The binder covers a patch of an Ig-like SoxY domain-containing protein where beta strands meet neighbouring loops. The strands offer aromatic, polar and charged side chains, while the loops present a proline, a valine and an aspartate.

The target sequence is: MANRRSLLATLAAAPVALGARAGVPSPVSVELPPIAETGNSVPIRVSVDSPMTADDHVRRIEIRVPGNPEPVAATYFFTPEAGVATIRTNVRLARTQRVTAIAEFSDGRQATGFADIVVTLGACVDEIYP

The binder is a nanobody of 121 residues, which starts as: QVQLVESGGGLVQAGGSLRLSCAASGFTEDIYLSHWYRQAPGKEREWVAAISSRSGRTHYADSVKGRFTISRDNAKNTVYLQMNSLKPEDTAVYYCNVVIPLWGPNAERYWGQGTQVTVSS

Predicted starting complex, target first:
Amino acid sequence: MANRRSLLATLAAAPVALGARAGVPSPVSVELPPIAETGNSVPIRVSVDSPMTADDHVRRIEIRVPGNPEPVAATYFFTPEAGVATIRTNVRLARTQRVTAIAEFSDGRQATGFADIVVTLGACVDEIYP
Amino acid sequence: QVQLVESGGGLVQAGGSLRLSCAASGFTEDIYLSHWYRQAPGKEREWVAAISSRSGRTHYADSVKGRFTISRDNAKNTVYLQMNSLKPEDTAVYYCNVVIPLWGPNAERYWGQGTQVTVSS
């Protein structure tokens, strides 16, 4: 059933766990447009390859936007009953950056994915034109 | 909406093979994850196999590894379960299930009506 109502903006200072094993692509996919004219509301899809069973599922996905003043955009929590390890939402991007998604699995393993995006007009504090 | 139609079930002798099909229609381009489940009489439904639409990565329950193969034909919007070396304990109604992402982290599941597989000794 449903994920938590509130989003926890917790920055994990620990190193990002290793992504895909050698010779295996990362199970985490980040889809962004390559260019956005404005960073106010940029569509993003994050997908994690997982069967979402009791023994093998995603617990948590964190979306990081390191070029923003607040670098953790959102954290989503999952249970196997959710049936899905994907997120379709919008993010605010202050500037050109690499957006990273970090997934934590039921066995404690972590994996990462990313996408790069060019932002011509940043969101929030970066909408000032010199 | 997505609708699912399973086919390919039947009666087969132990050691035999069957191939199940699950044909999807509707908004099928949004399907993220496809599963097969089964339910034997008097037992809870159990997960059998899954395939990811994006990566094609497959996953199997331990009880069927090496005997069953899940696959997809994206052009036909059809998921298959090839069942080899069938055992009487594989007797069950087999259900197709698909997961479609919604906004945010939300999702909707769709189920087929099921197809009976009976393995005689």

Residues are numbered sequentially along each chain, not by an antibody scheme. All structures and outcomes here are computed, and none has been confirmed by experiment. Each variant is made from the best design so far and compared with it.

The first variant puts tryptophan in place of Tyr32 in the binder's CDR1 loop and phenylalanine in place of Arg109 in CDR3. Tyr32 hydrogen-bonds to the backbone of target Val48 and rests on target Val84 and Thr86, while Arg109 only grazes the surface. In the computational screen, the pair is predicted to weaken binding greatly. No reliable bound arrangement emerges. The larger ring at 32 may not fit, but either change could be responsible.

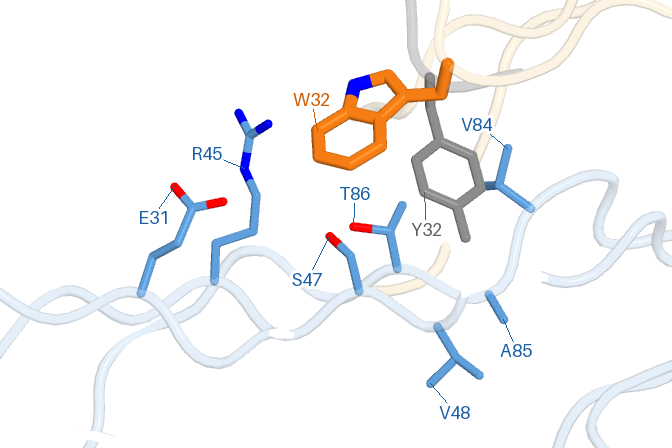
Tryptophan (orange) in place of Tyr32 (gray), with target residues including Val48, Val84 and Thr86 (blue). Only one of the repeated predictions is pictured each time, with dashes for its possible hydrogen bonds; the description keeps to bonds found in a majority of the models.

Next comes serine in place of Gly104, a CDR3 residue whose backbone hydrogen-bonds to that of target Arg88. The change renders the modelled binder far less sticky, and its placement becomes uncertain. Glycine can approach closely and adopt unusual backbone angles, which this pairing with a target strand may require.

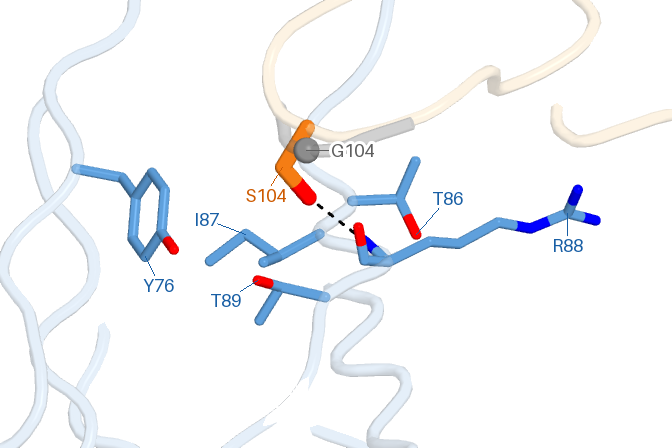
Serine in place of Gly104, with target Tyr76, Ile87 and Arg88.

Another variant has leucine in place of Ala50 in CDR2 and isoleucine in place of Ala107 in CDR3. These alanines touch target Pro51 and Val84, respectively. In brief, the prediction is much worse. The complex cannot be modelled with confidence, perhaps because one or both sites lack room for a branched side chain.

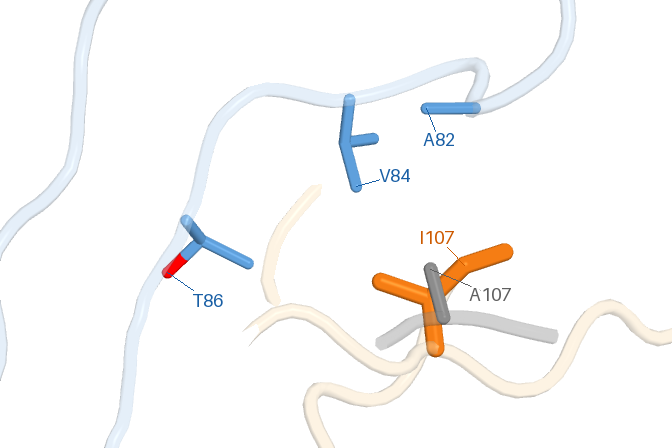
Isoleucine in place of Ala107, with target Ala82, Val84 and Thr86.

Tyrosine in place of both Gly104 and Ala107 alters the residues that meet the backbone of target Arg88 and the side chain of target Val84. Compared with the best design so far, this produces looser predicted binding, without a dependable pose. Two aromatic rings may be hard to accommodate where CDR3 runs close to the target.

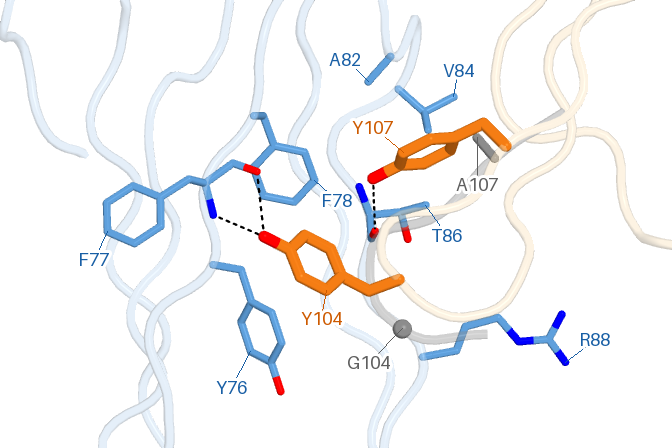
Tyrosines in place of Gly104 and Ala107, with target Tyr76, Phe78, Val84 and Arg88.

The next variant combines histidine in place of Arg57 in CDR2 with tryptophan in place of Leu102 in CDR3. Arg57 hydrogen-bonds to the backbone of target Pro25 and lies against target Asp49, while Leu102 just brushes target Arg88. Incorporating both is expected to reduce affinity sharply. With no trustworthy structure to inspect, the cause remains open.

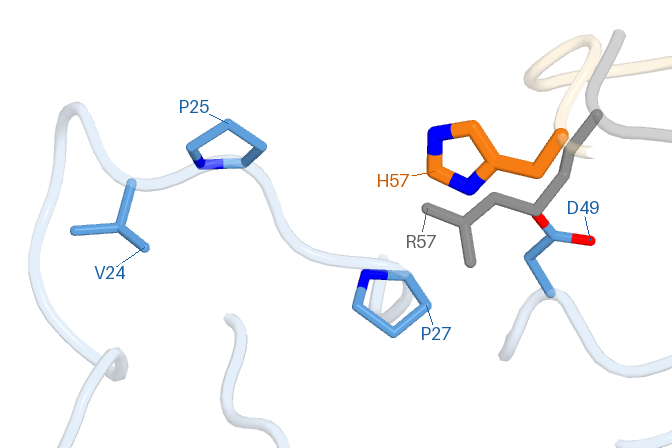
Histidine in place of Arg57, with target Pro25, Pro27 and Asp49.

Proline in place of Ala107 changes only the CDR3 residue that leans on target Val84. The binder bearing it falls far behind the best design so far in the prediction, and finds no convincing position on the target. Proline restricts the backbone and removes its amide hydrogen, so it may distort the loop.

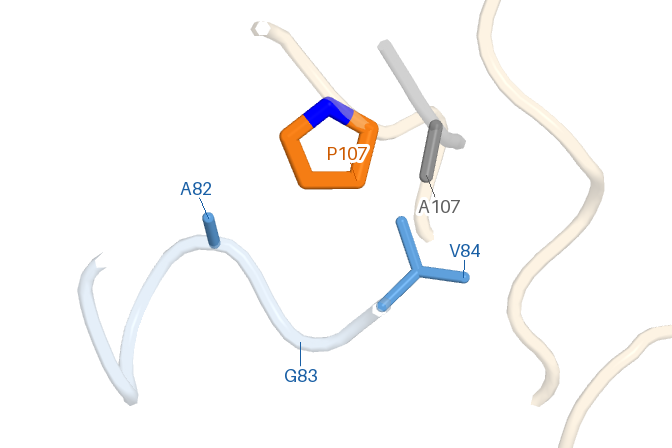
Proline in place of Ala107, with target Ala82, Gly83 and Val84.

In CDR1, serine goes in place of Leu33, which sits against target Pro51. The screen predicts weaker binding. Serine keeps no consistent contact with the target, and binder Val99 loses touch with target Gly83. A short polar side chain probably leaves a nonpolar space unfilled.

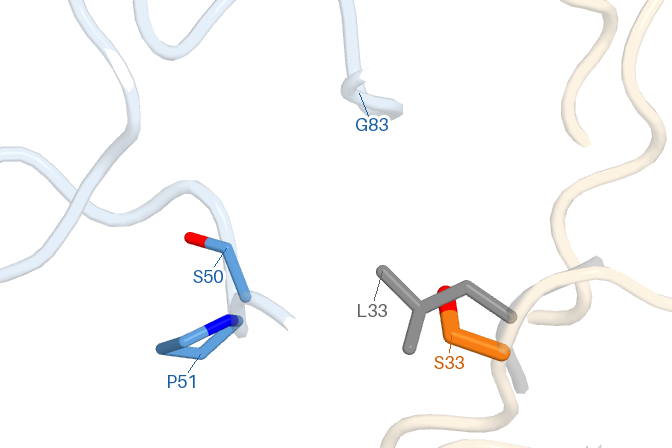
Serine in place of Leu33, with target Ser50, Pro51 and Gly83.

Threonine in place of Tyr32 removes the side chain that bonds to the backbone of target Val48 and covers target Val84 and Thr86. This makes the modelled binder stickier, and the change is carried forward. Thr32 keeps only the Val84 contact, but its neighbours adjust. Binder Leu33 now meets target Val84, binder His35 hydrogen-bonds to the backbone of target Gly83, and binder Pro101 reaches target Arg88, although binder Ala107 leaves Val84. The smaller residue may let the loops settle more favorably, outweighing the lost hydrogen bond.

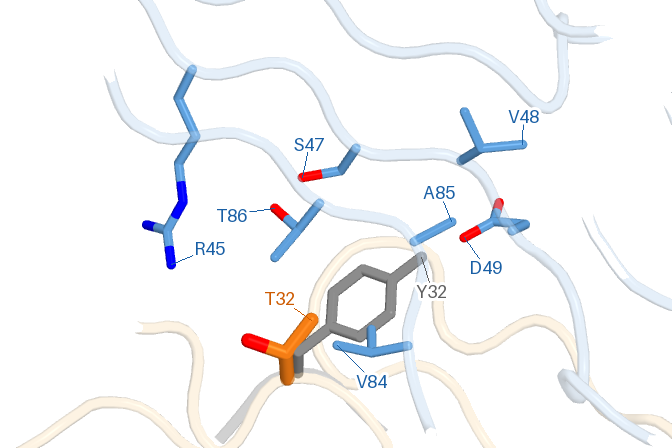
Threonine in place of Tyr32, with target Val48, Val84 and Thr86.

On this background come asparagine in place of His59 in CDR2 and tyrosine in place of Pro101 in CDR3. His59 rests on target Pro51. Pro101 touches target Thr86 and Arg88, with a backbone hydrogen bond to the latter. Summed up, the computed result is far worse. No credible complex forms in the model. Crowding by tyrosine and loss of the histidine contact are both plausible causes.

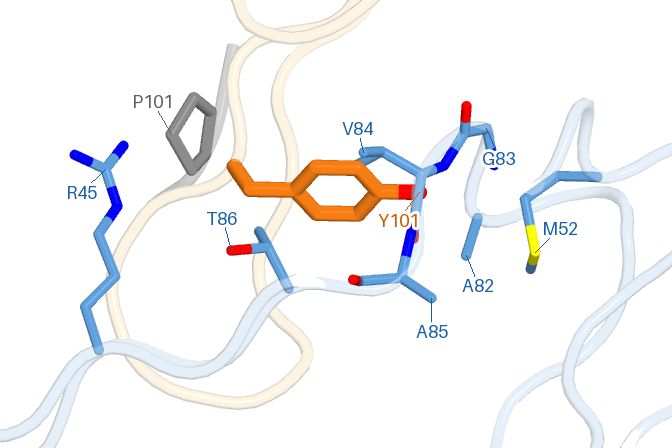
Tyrosine in place of Pro101, laid onto the earlier design's pose, with target Arg45, Val84 and Thr86.

Another pair is asparagine in place of Arg57 and glutamate in place of Pro101. At this stage Arg57 forms a salt bridge with target Asp49 and contacts target Pro25 and Pro27, while Pro101 lies on target Thr86 and Arg88. Against the best design so far, the pair produces tighter predicted binding, and both changes are kept.

Glu101 forms salt bridges with target Arg45 and Arg88, and binder Asn57 and His59 both hydrogen-bond to target Asp49. Binder Arg54 also comes against the like-charged target Arg45. Some contacts go, including binder Glu29's salt bridge to Arg88 and binder Ser52's hydrogen bond to Asp49. An acid between two arginines is an appealing explanation, but neither change is tested alone.

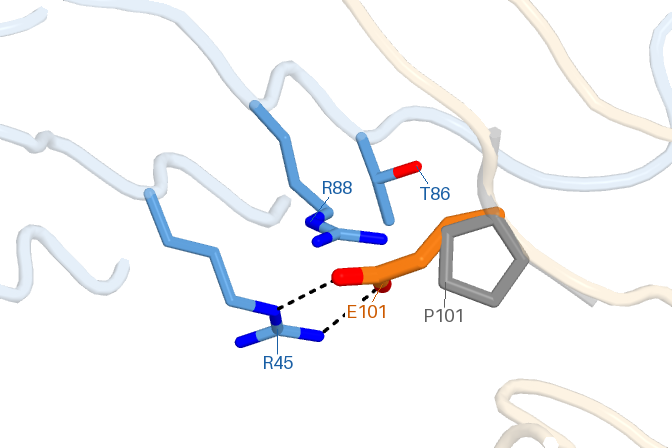
Glutamate in place of Pro101, with target Arg45, Thr86 and Arg88.

Glutamine in place of Arg54 removes a CDR2 charge that pairs with target Glu31 but also sits beside target Arg45. Incorporating it is predicted to reduce affinity greatly. Gln54 hydrogen-bonds to Arg45, the salt bridge disappears, and binder His35 loses its bond to target Gly83. That loss hints at a wider disturbance, though the contacts do not clearly explain so large a drop.

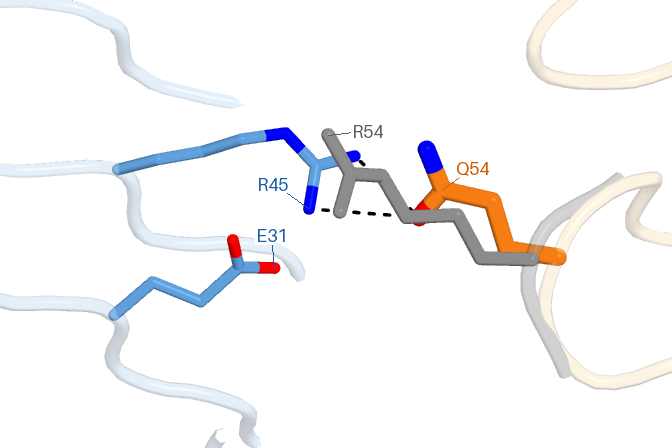
Glutamine in place of Arg54, with target Glu31 and Arg45.

Next is methionine in place of Leu33, which now rests on target Val84. The binder bearing it is predicted to outperform the best design so far, and the change stays. Met33 touches the same valine, so no new contact accounts for the gain. Its flexible nonpolar chain may simply fill the space better, consistent with the setback from serine here.

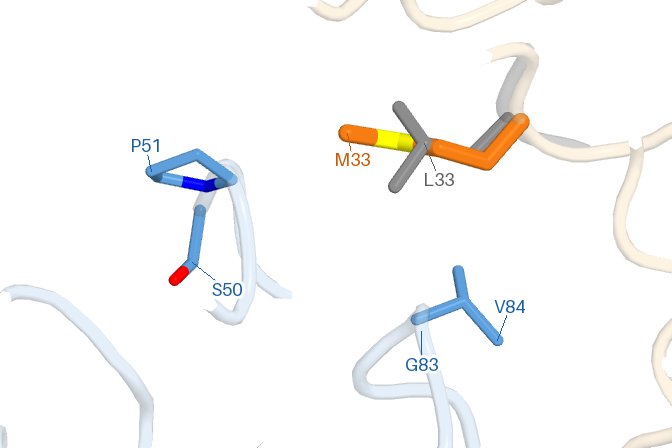
Methionine in place of Leu33, with target Pro51, Gly83 and Val84.

Glutamine then goes in place of Arg109, which by now hydrogen-bonds to the backbone of target Glu81 and lies against target Gly83. In the screen, it is predicted to weaken binding severely. Gln109 keeps the hydrogen bond but not the Gly83 contact, the binder shifts, and its Glu101 no longer presses against target Arg45. Arginine's length or charge may help hold the binder's orientation.

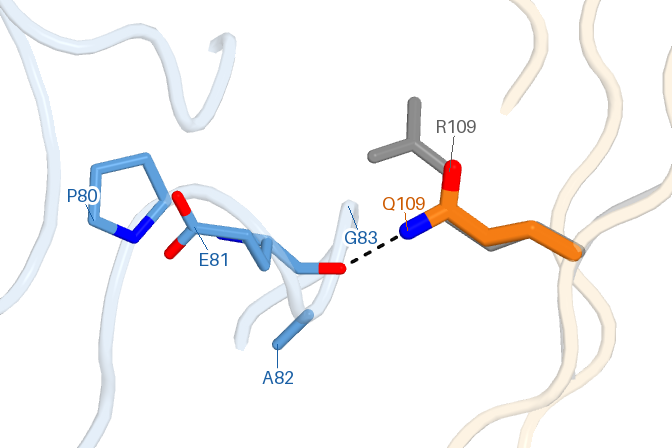
Glutamine in place of Arg109, with target Pro80, Glu81 and Gly83.

Phenylalanine in place of Trp103 shrinks a CDR3 side chain that spans target Arg88, Thr89 and Asn90. The modelled binder is about as sticky as before, and the change is not kept. Phe103 covers Arg88 and Thr89 but misses Asn90, while binder Glu101 gains a hydrogen bond to target Thr86. A single aromatic ring appears to be enough.

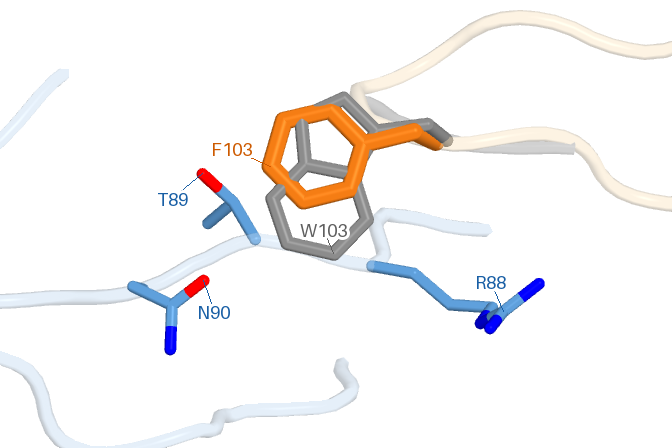
Phenylalanine in place of Trp103, with target Arg88, Thr89 and Asn90.

Serine in place of Arg54 shortens the residue that pairs with target Glu31 and abuts target Arg45. In a word, the prediction is neutral, so arginine remains. Ser54 scarcely reaches Arg45. Losing an attraction and a repulsion together may roughly cancel, which suggests that the missing salt bridge alone does not explain the result with glutamine.

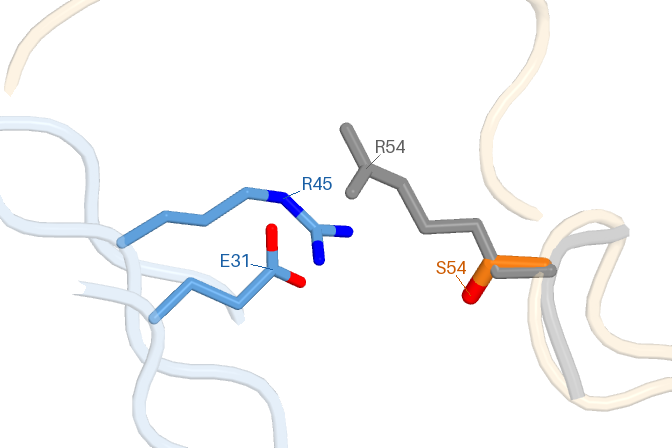
Serine in place of Arg54, with target Glu31 and Arg45.

The best design overall carries threonine in place of Tyr32, methionine in place of Leu33, asparagine in place of Arg57 and glutamate in place of Pro101. It is predicted to bind far better than the start, with a confidently modelled interface.

Its sequence is: QVQLVESGGGLVQAGGSLRLSCAASGFTEDITMSHWYRQAPGKEREWVAAISSRSGNTHYADSVKGRFTISRDNAKNTVYLQMNSLKPEDTAVYYCNVVIELWGPNAERYWGQGTQVTVSS

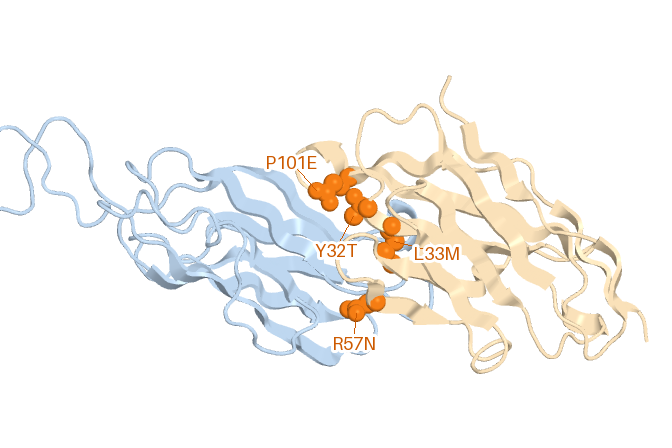
The whole final complex, with the target pale blue, the binder pale orange and the side chains that differ from the start as orange spheres.

For this target, the predictions favor a binder whose CDR3 follows the strand around target Arg88. There, binder Glu101 pairs with target Arg45 and Arg88, an aromatic residue at 103 covers the strand, Gly104 bonds to its backbone, and Pro105 rests on target Tyr76 and Phe78. Target Asp49 is met by hydrogen-bond donors at binder positions 57 and 59, although the benefit of Asn57 cannot be separated from that of Glu101. Framework Trp47 of the binder covers target Pro51 and Thr53.

Around target Glu81 to Val84, the predictions favor a compact binder residue at 32, a long nonpolar one at 33, and retention of His35, Val99 and Arg109. Binder position 54 accepts arginine or serine, but glutamine fares poorly. The predictions also argue against serine at 33 or 104, proline at 107 and glutamine at 109. Extra bulk at 32, 50, 101, 102 or 107 deserves caution too, though that evidence comes only from paired changes.